Client: The target is a PqqD family protein from Marinomonas mediterranea: MNKVEKIDSSDRWIRCEGVLESELNDQLILMDIEKGFYFGLSGVSKVIWDCLESPSSIYDICSRMTTIYDVDHVKCENDVERFIKSLANRKLIREER

The starting nanobody, numbered sequentially along its chain, is: QVQLAETGGGLVQPGGARTLSCAASESISSLSPLGWYRQAPGKPRELVAEIILEDFIGYGDSLKGRFTISRDNAANTVNLQMNNLAPEDTALYYCNAEIWIRGSFVDYWGQGTQVTVSS

All structures and binding effects here are computed, not measured.

In the first step, what does I57T do in the binder's CDR2?

Consultant: It is predicted to bind worse. Ile57 makes a backbone hydrogen bond with the target's strand residue Gly40, whereas Thr57 has no lasting contact. The pose shifts, and contacts with target Phe37 and Phe39 go too. Threonine has the same backbone groups, so the cause is unclear.

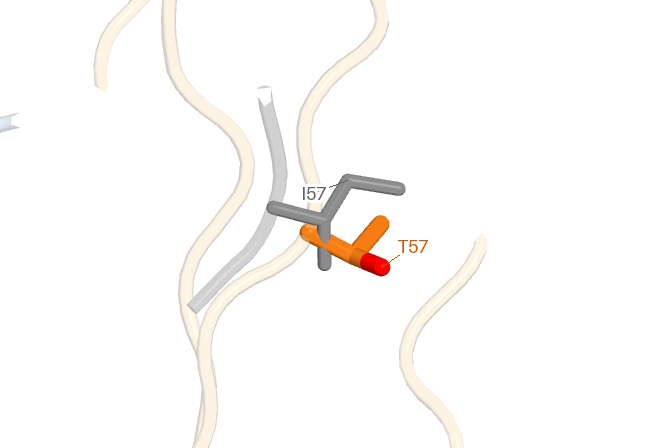
I57T, with the old binder laid onto the new pose and no target residue near enough to draw; close-ups show old side chains gray, new ones orange and target residues blue. Throughout, dashed lines are the polar contacts of just the one model drawn; the text follows the consensus of the predictions, so the two can differ.

Client: What about I57T together with L53T, also in CDR2?

Consultant: The modelled interface improves, making this the best design so far. Leu53 rested against target Phe83; the smaller, polar Thr53 hydrogen-bonds to target Ser45. Thr57 now keeps the Gly40 bond. Since I57T alone fares worse, L53T probably makes the difference, perhaps by anchoring the loop.

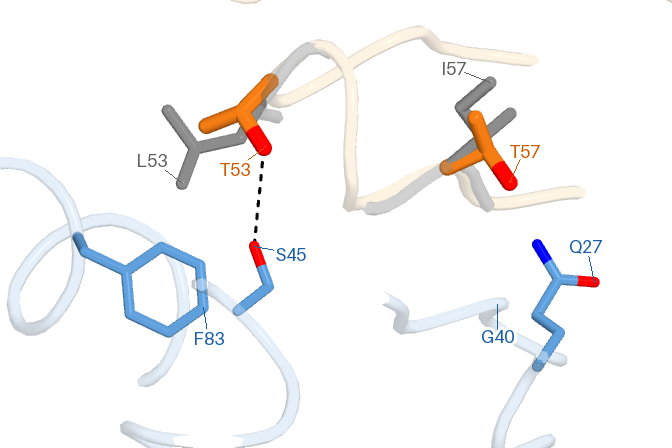
L53T and I57T with target Gln27, Gly40, Ser45 and Phe83.

Client: From there, how do I52W and F56Y fare in CDR2?

Consultant: Predicted binding is much weaker, with no reliable pose. Ile52 touched target Phe39 and Arg90, and Phe56 sat among target Phe39, Leu41, Phe83, Leu87 and Leu92. Extra bulk or a hydroxyl may suit that hydrophobic patch poorly, but the changes cannot be separated.

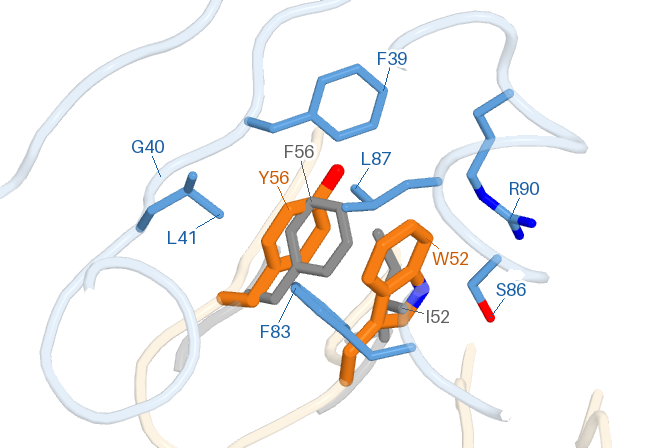
I52W and F56Y with target Phe39, Leu41, Phe83, Leu87 and Arg90.

Client: And S104I with F105Y, in CDR3?

Consultant: They are predicted to destabilize the complex. Ser104 grazed target Lys85 and Phe105 lay against target Arg82; their replacements instead touch target Asn2 and Val4. Binder Ser32 and Trp100 also lose hydrogen bonds, suggesting that the loops are drawn away from the helix.

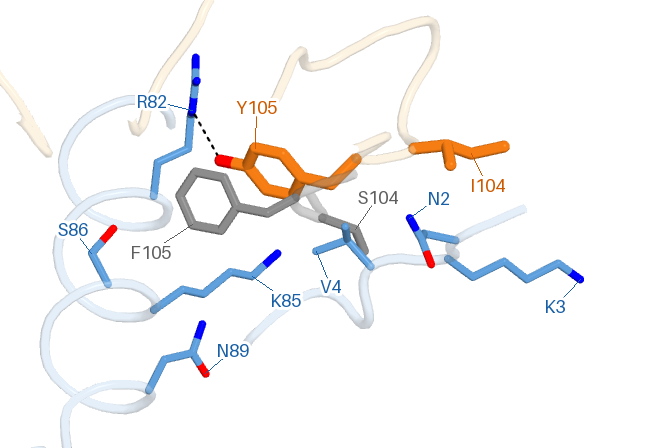
S104I and F105Y with target Asn2, Val4, Arg82 and Lys85.

Client: What happens with T57E in CDR2 and W100Y in CDR3?

Consultant: Predicted binding is about the same, so neither is kept. Glu57 preserves the backbone bond to target Gly40. Trp100 hydrogen-bonded to target Asn78 and lay along Glu81, Arg82 and Lys85; Tyr100 stays against the last two and bonds to Lys85, apparently an even trade.

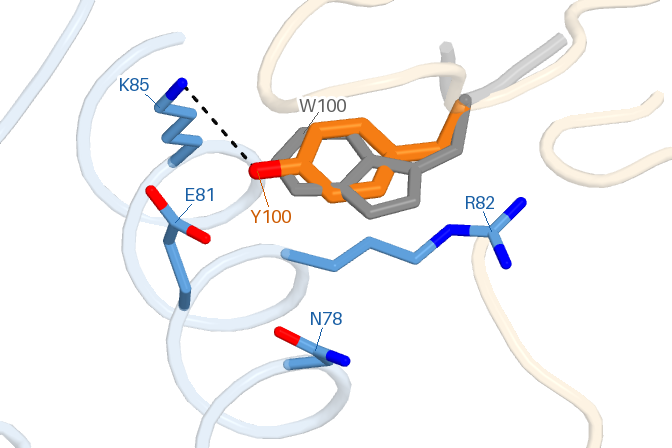
W100Y with target Asn78, Glu81, Arg82 and Lys85.

Client: Next is S32D in CDR1 with G103R in CDR3.

Consultant: The modelled interface deteriorates sharply, leaving no trustworthy pose. Ser32 hydrogen-bonded to target Arg82, and Gly103's backbone to target Lys85. Arginine might be repelled by that lysine or hinder a turn that needs glycine, though the aspartate could also be responsible.

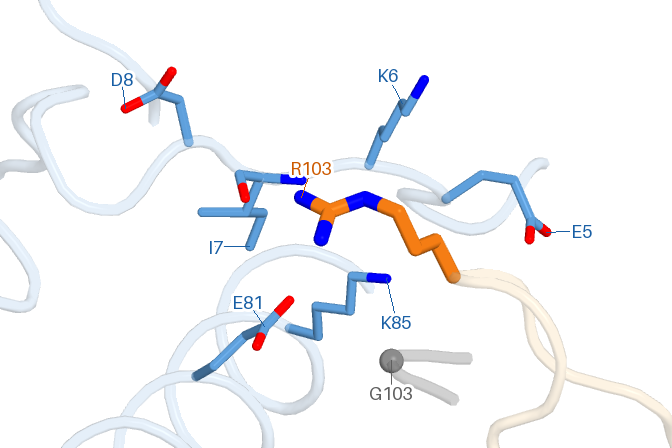
G103R laid onto the earlier pose, with target Glu81 and Lys85.

Client: How about F56L and T57G in CDR2?

Consultant: That pair is predicted to bind far worse. Leu56 still touches target Leu41 and Phe83, but no longer Phe39, Leu87 or Leu92. Gly57 retains the bond to target Gly40. Leucine may underfill the patch, and glycine may loosen the strand.

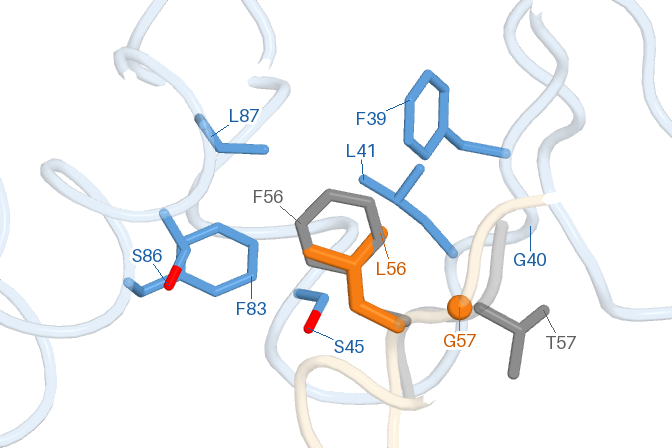
F56L and T57G with target Phe39, Gly40, Leu41, Phe83 and Leu87.

Client: And D55P with F56G, in the same loop?

Consultant: Predicted binding is far weaker, and no dependable pose emerges. Asp55 hydrogen-bonded to the backbone of target Ser42 and Val44. Proline lacks a backbone NH and glycine has no side chain for the hydrophobic patch, so either could be costly.

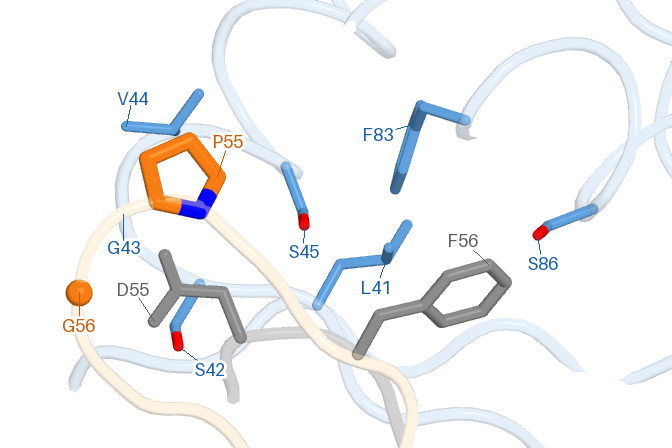
D55P and F56G laid onto the earlier pose, with target Leu41, Ser42, Val44 and Phe83.

Client: What does W100Y do alongside D107N, both in CDR3?

Consultant: The modelled interface is essentially unchanged. Tyr100 gives up tryptophan's bond to target Asn78 for one to Glu81, while remaining against Arg82 and Lys85. Binder position 107 makes no persistent contact with either side chain.

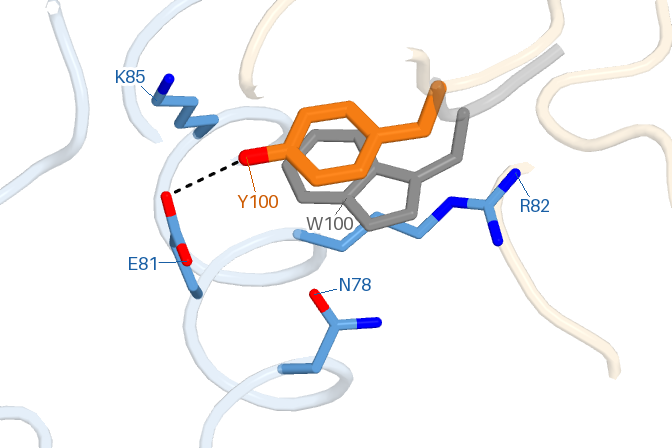
W100Y with target Asn78, Glu81, Arg82 and Lys85.

Client: And W100Y on its own?

Consultant: It is predicted to bind about as well, so Trp100 stays. Tyrosine covers target Arg82 and Lys85 and bonds to the latter. Either ring seems able to lie along these long side chains, which suggests that T57E and D107N are also roughly neutral.

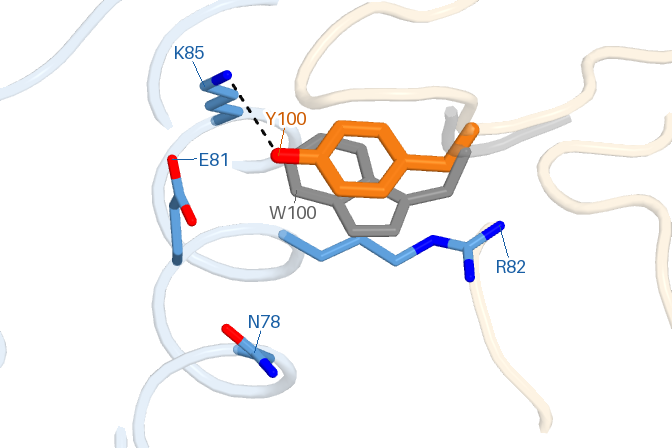
W100Y alone, with target Asn78, Glu81, Arg82 and Lys85.

Client: What comes of F56S with G58A in CDR2?

Consultant: They are predicted to destabilize the complex greatly, and the pose is uncertain. Small, polar serine is an unlikely substitute for Phe56 in the hydrophobic patch. Gly58 only brushed target Tyr38 and Phe39, but might have little room for a methyl group.

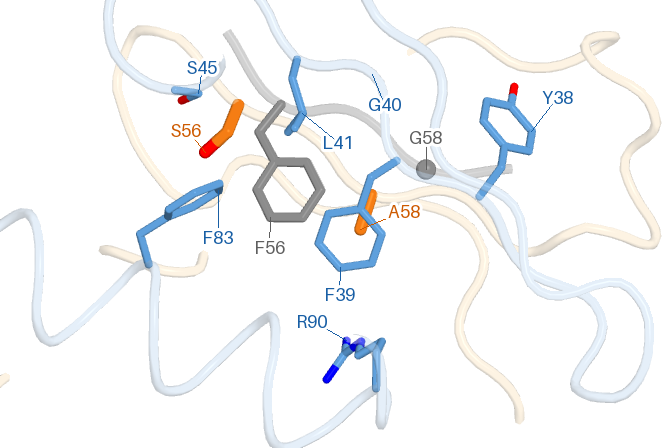
F56S and G58A with target Tyr38, Phe39, Leu41 and Phe83.

Client: Suppose CDR2 takes E50V and I52W.

Consultant: Predicted binding is weaker. Val50 touches target Arg90 but cannot form Glu50's salt bridge, although binder Glu98 gains one. Trp52 keeps isoleucine's partners and adds a hydrogen bond to target Ser86. Meanwhile, binder Ser32 loses target Arg82, and Phe56 loses target Leu92. The lost charge or the added bulk may outweigh the gains.

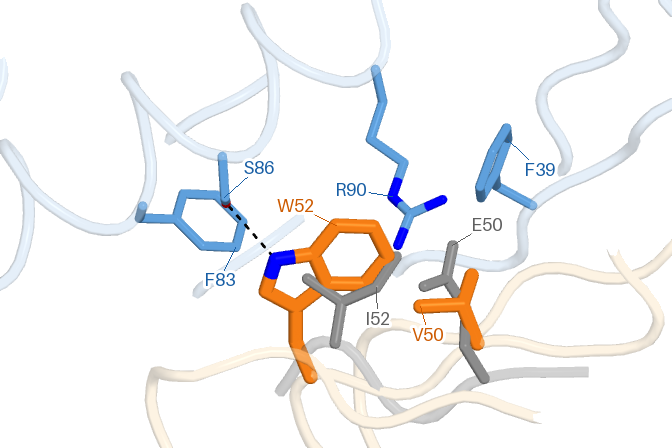
E50V and I52W with target Phe39, Phe83, Ser86 and Arg90.

Client: What about Y59I, in CDR2?

Consultant: It is predicted to stabilize the complex and becomes the best design so far. Ile59 keeps the backbone bond to target Tyr38 but drops tyrosine's side-chain contact, and the binder's framework Lys64 now meets that ring. Isoleucine favors strands and may also leave room for the lysine.

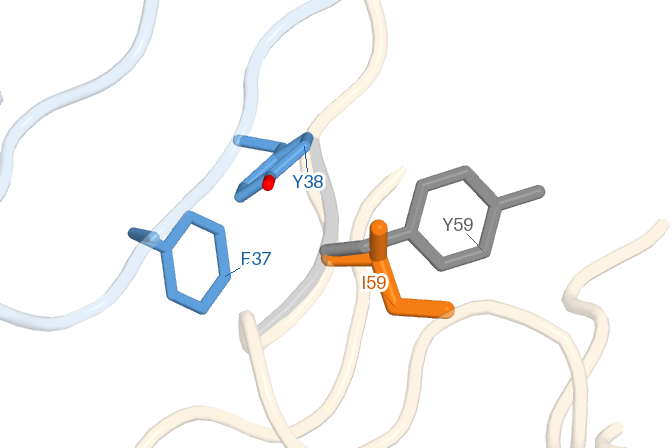
Y59I with target Phe37 and Tyr38.

Client: Building on that, what do G58Y in CDR2 and F105Q in CDR3 do?

Consultant: The variant is predicted to bind much worse, without a credible pose. Gly58 skimmed target Phe37, Tyr38 and Phe39, where a large ring might crowd the paired strands. Gln105 also removes the aromatic face that lay against target Arg82. Either could account for it.

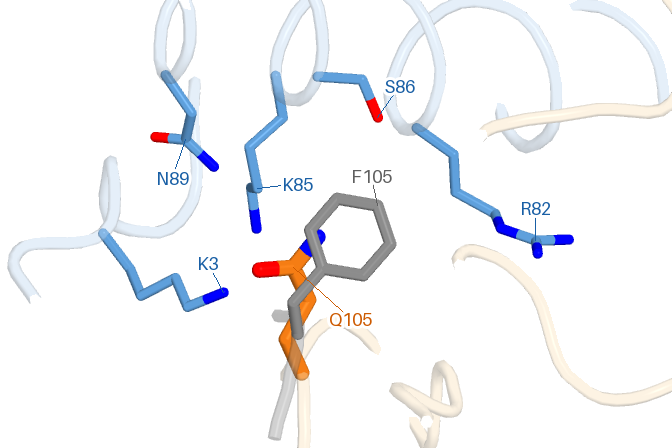
F105Q with target Arg82, Lys85, Ser86 and Asn89.

Client: And L31K in CDR1 with F56M in CDR2?

Consultant: Predicted binding is stronger, so both carry forward. Leu31 had no stable contact, while Lys31 reaches target Asp79 and Arg82, perhaps helped by the aspartate's charge. Flexible, hydrophobic Met56 keeps Phe56's partners except Leu92. Binder Glu98 gains a salt bridge to target Arg90, though Ser32 and Trp100 lose hydrogen bonds. Neither change can take sole credit.

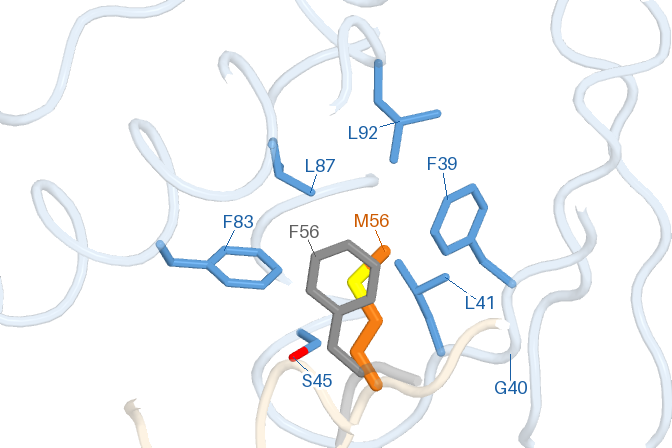
F56M with target Phe39, Leu41, Phe83, Leu87 and Leu92.

Client: How do D55L in CDR2 and F105E in CDR3 compare with that?

Consultant: The modelled interface deteriorates greatly. Leu55 keeps the backbone bond to target Ser42 but lacks aspartate's bond to the Val44 backbone. Glu105 still touches target Lys85 and bonds to Asn89, but leaves Arg82 and Ser86. Binder Thr53 also loses target Ser45. Both sites may have lost the chemistry that suits them.

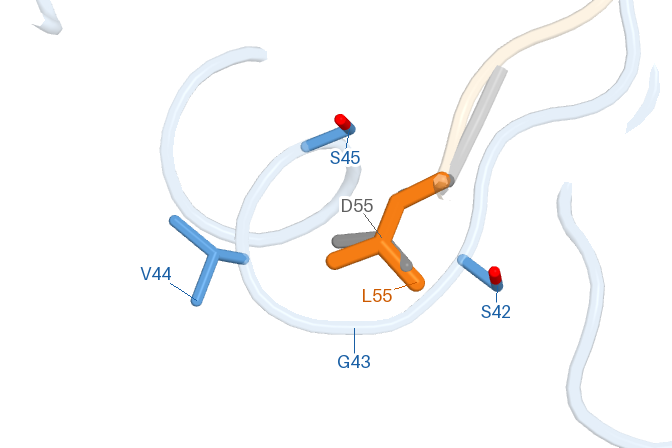
D55L and F105E with target Ser42, Gly43, Val44 and Ser45.

Client: Which design comes out best overall?

Consultant: The one carrying L31K, L53T, F56M, T57 from I57T, and Y59I. It is predicted to bind far better than the start, with a confidently modelled interface: QVQLAETGGGLVQPGGARTLSCAASESISSKSPLGWYRQAPGKPRELVAEIITEDMTGIGDSLKGRFTISRDNAANTVNLQMNNLAPEDTALYYCNAEIWIRGSFVDYWGQGTQVTVSS

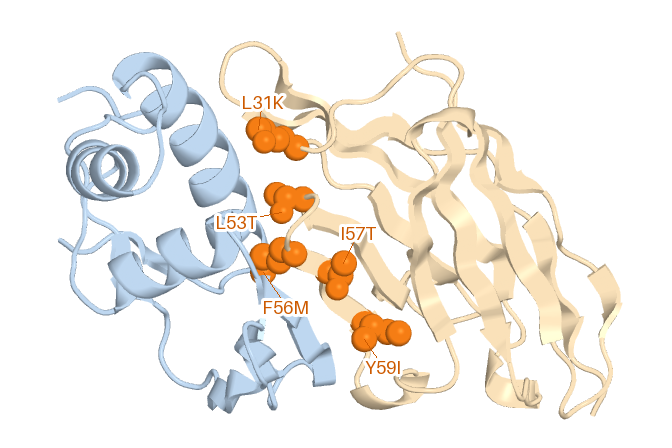
The final complex, with the target pale blue, the binder pale orange and changed side chains as orange spheres.

Client: So what does this target want from a binder?

Consultant: The predictions favor backbone pairing of binder positions 55, 57, 59 and 61 with target Ser42, Gly40, Tyr38 and Gly36. Along that stretch, they favor a small hydrogen-bonding residue at 53, aspartate at 55, glycine at 58 and isoleucine at 59. Position 56 suits methionine or phenylalanine, reaching across target Phe39, Leu41, Phe83 and Leu87.

On the helix, they favor acidic residues at binder positions 50 and 98 for target Arg90, and aromatics at 100 and 105 against Arg82 and Lys85, with tryptophan or tyrosine serving at 100. Lysine fits at 31, near target Asp79.

The changes to avoid, though seen only in pairs, are small or polar residues at 56, added bulk at 52, 58 or 103, and replacing Glu50, Asp55 or Phe105.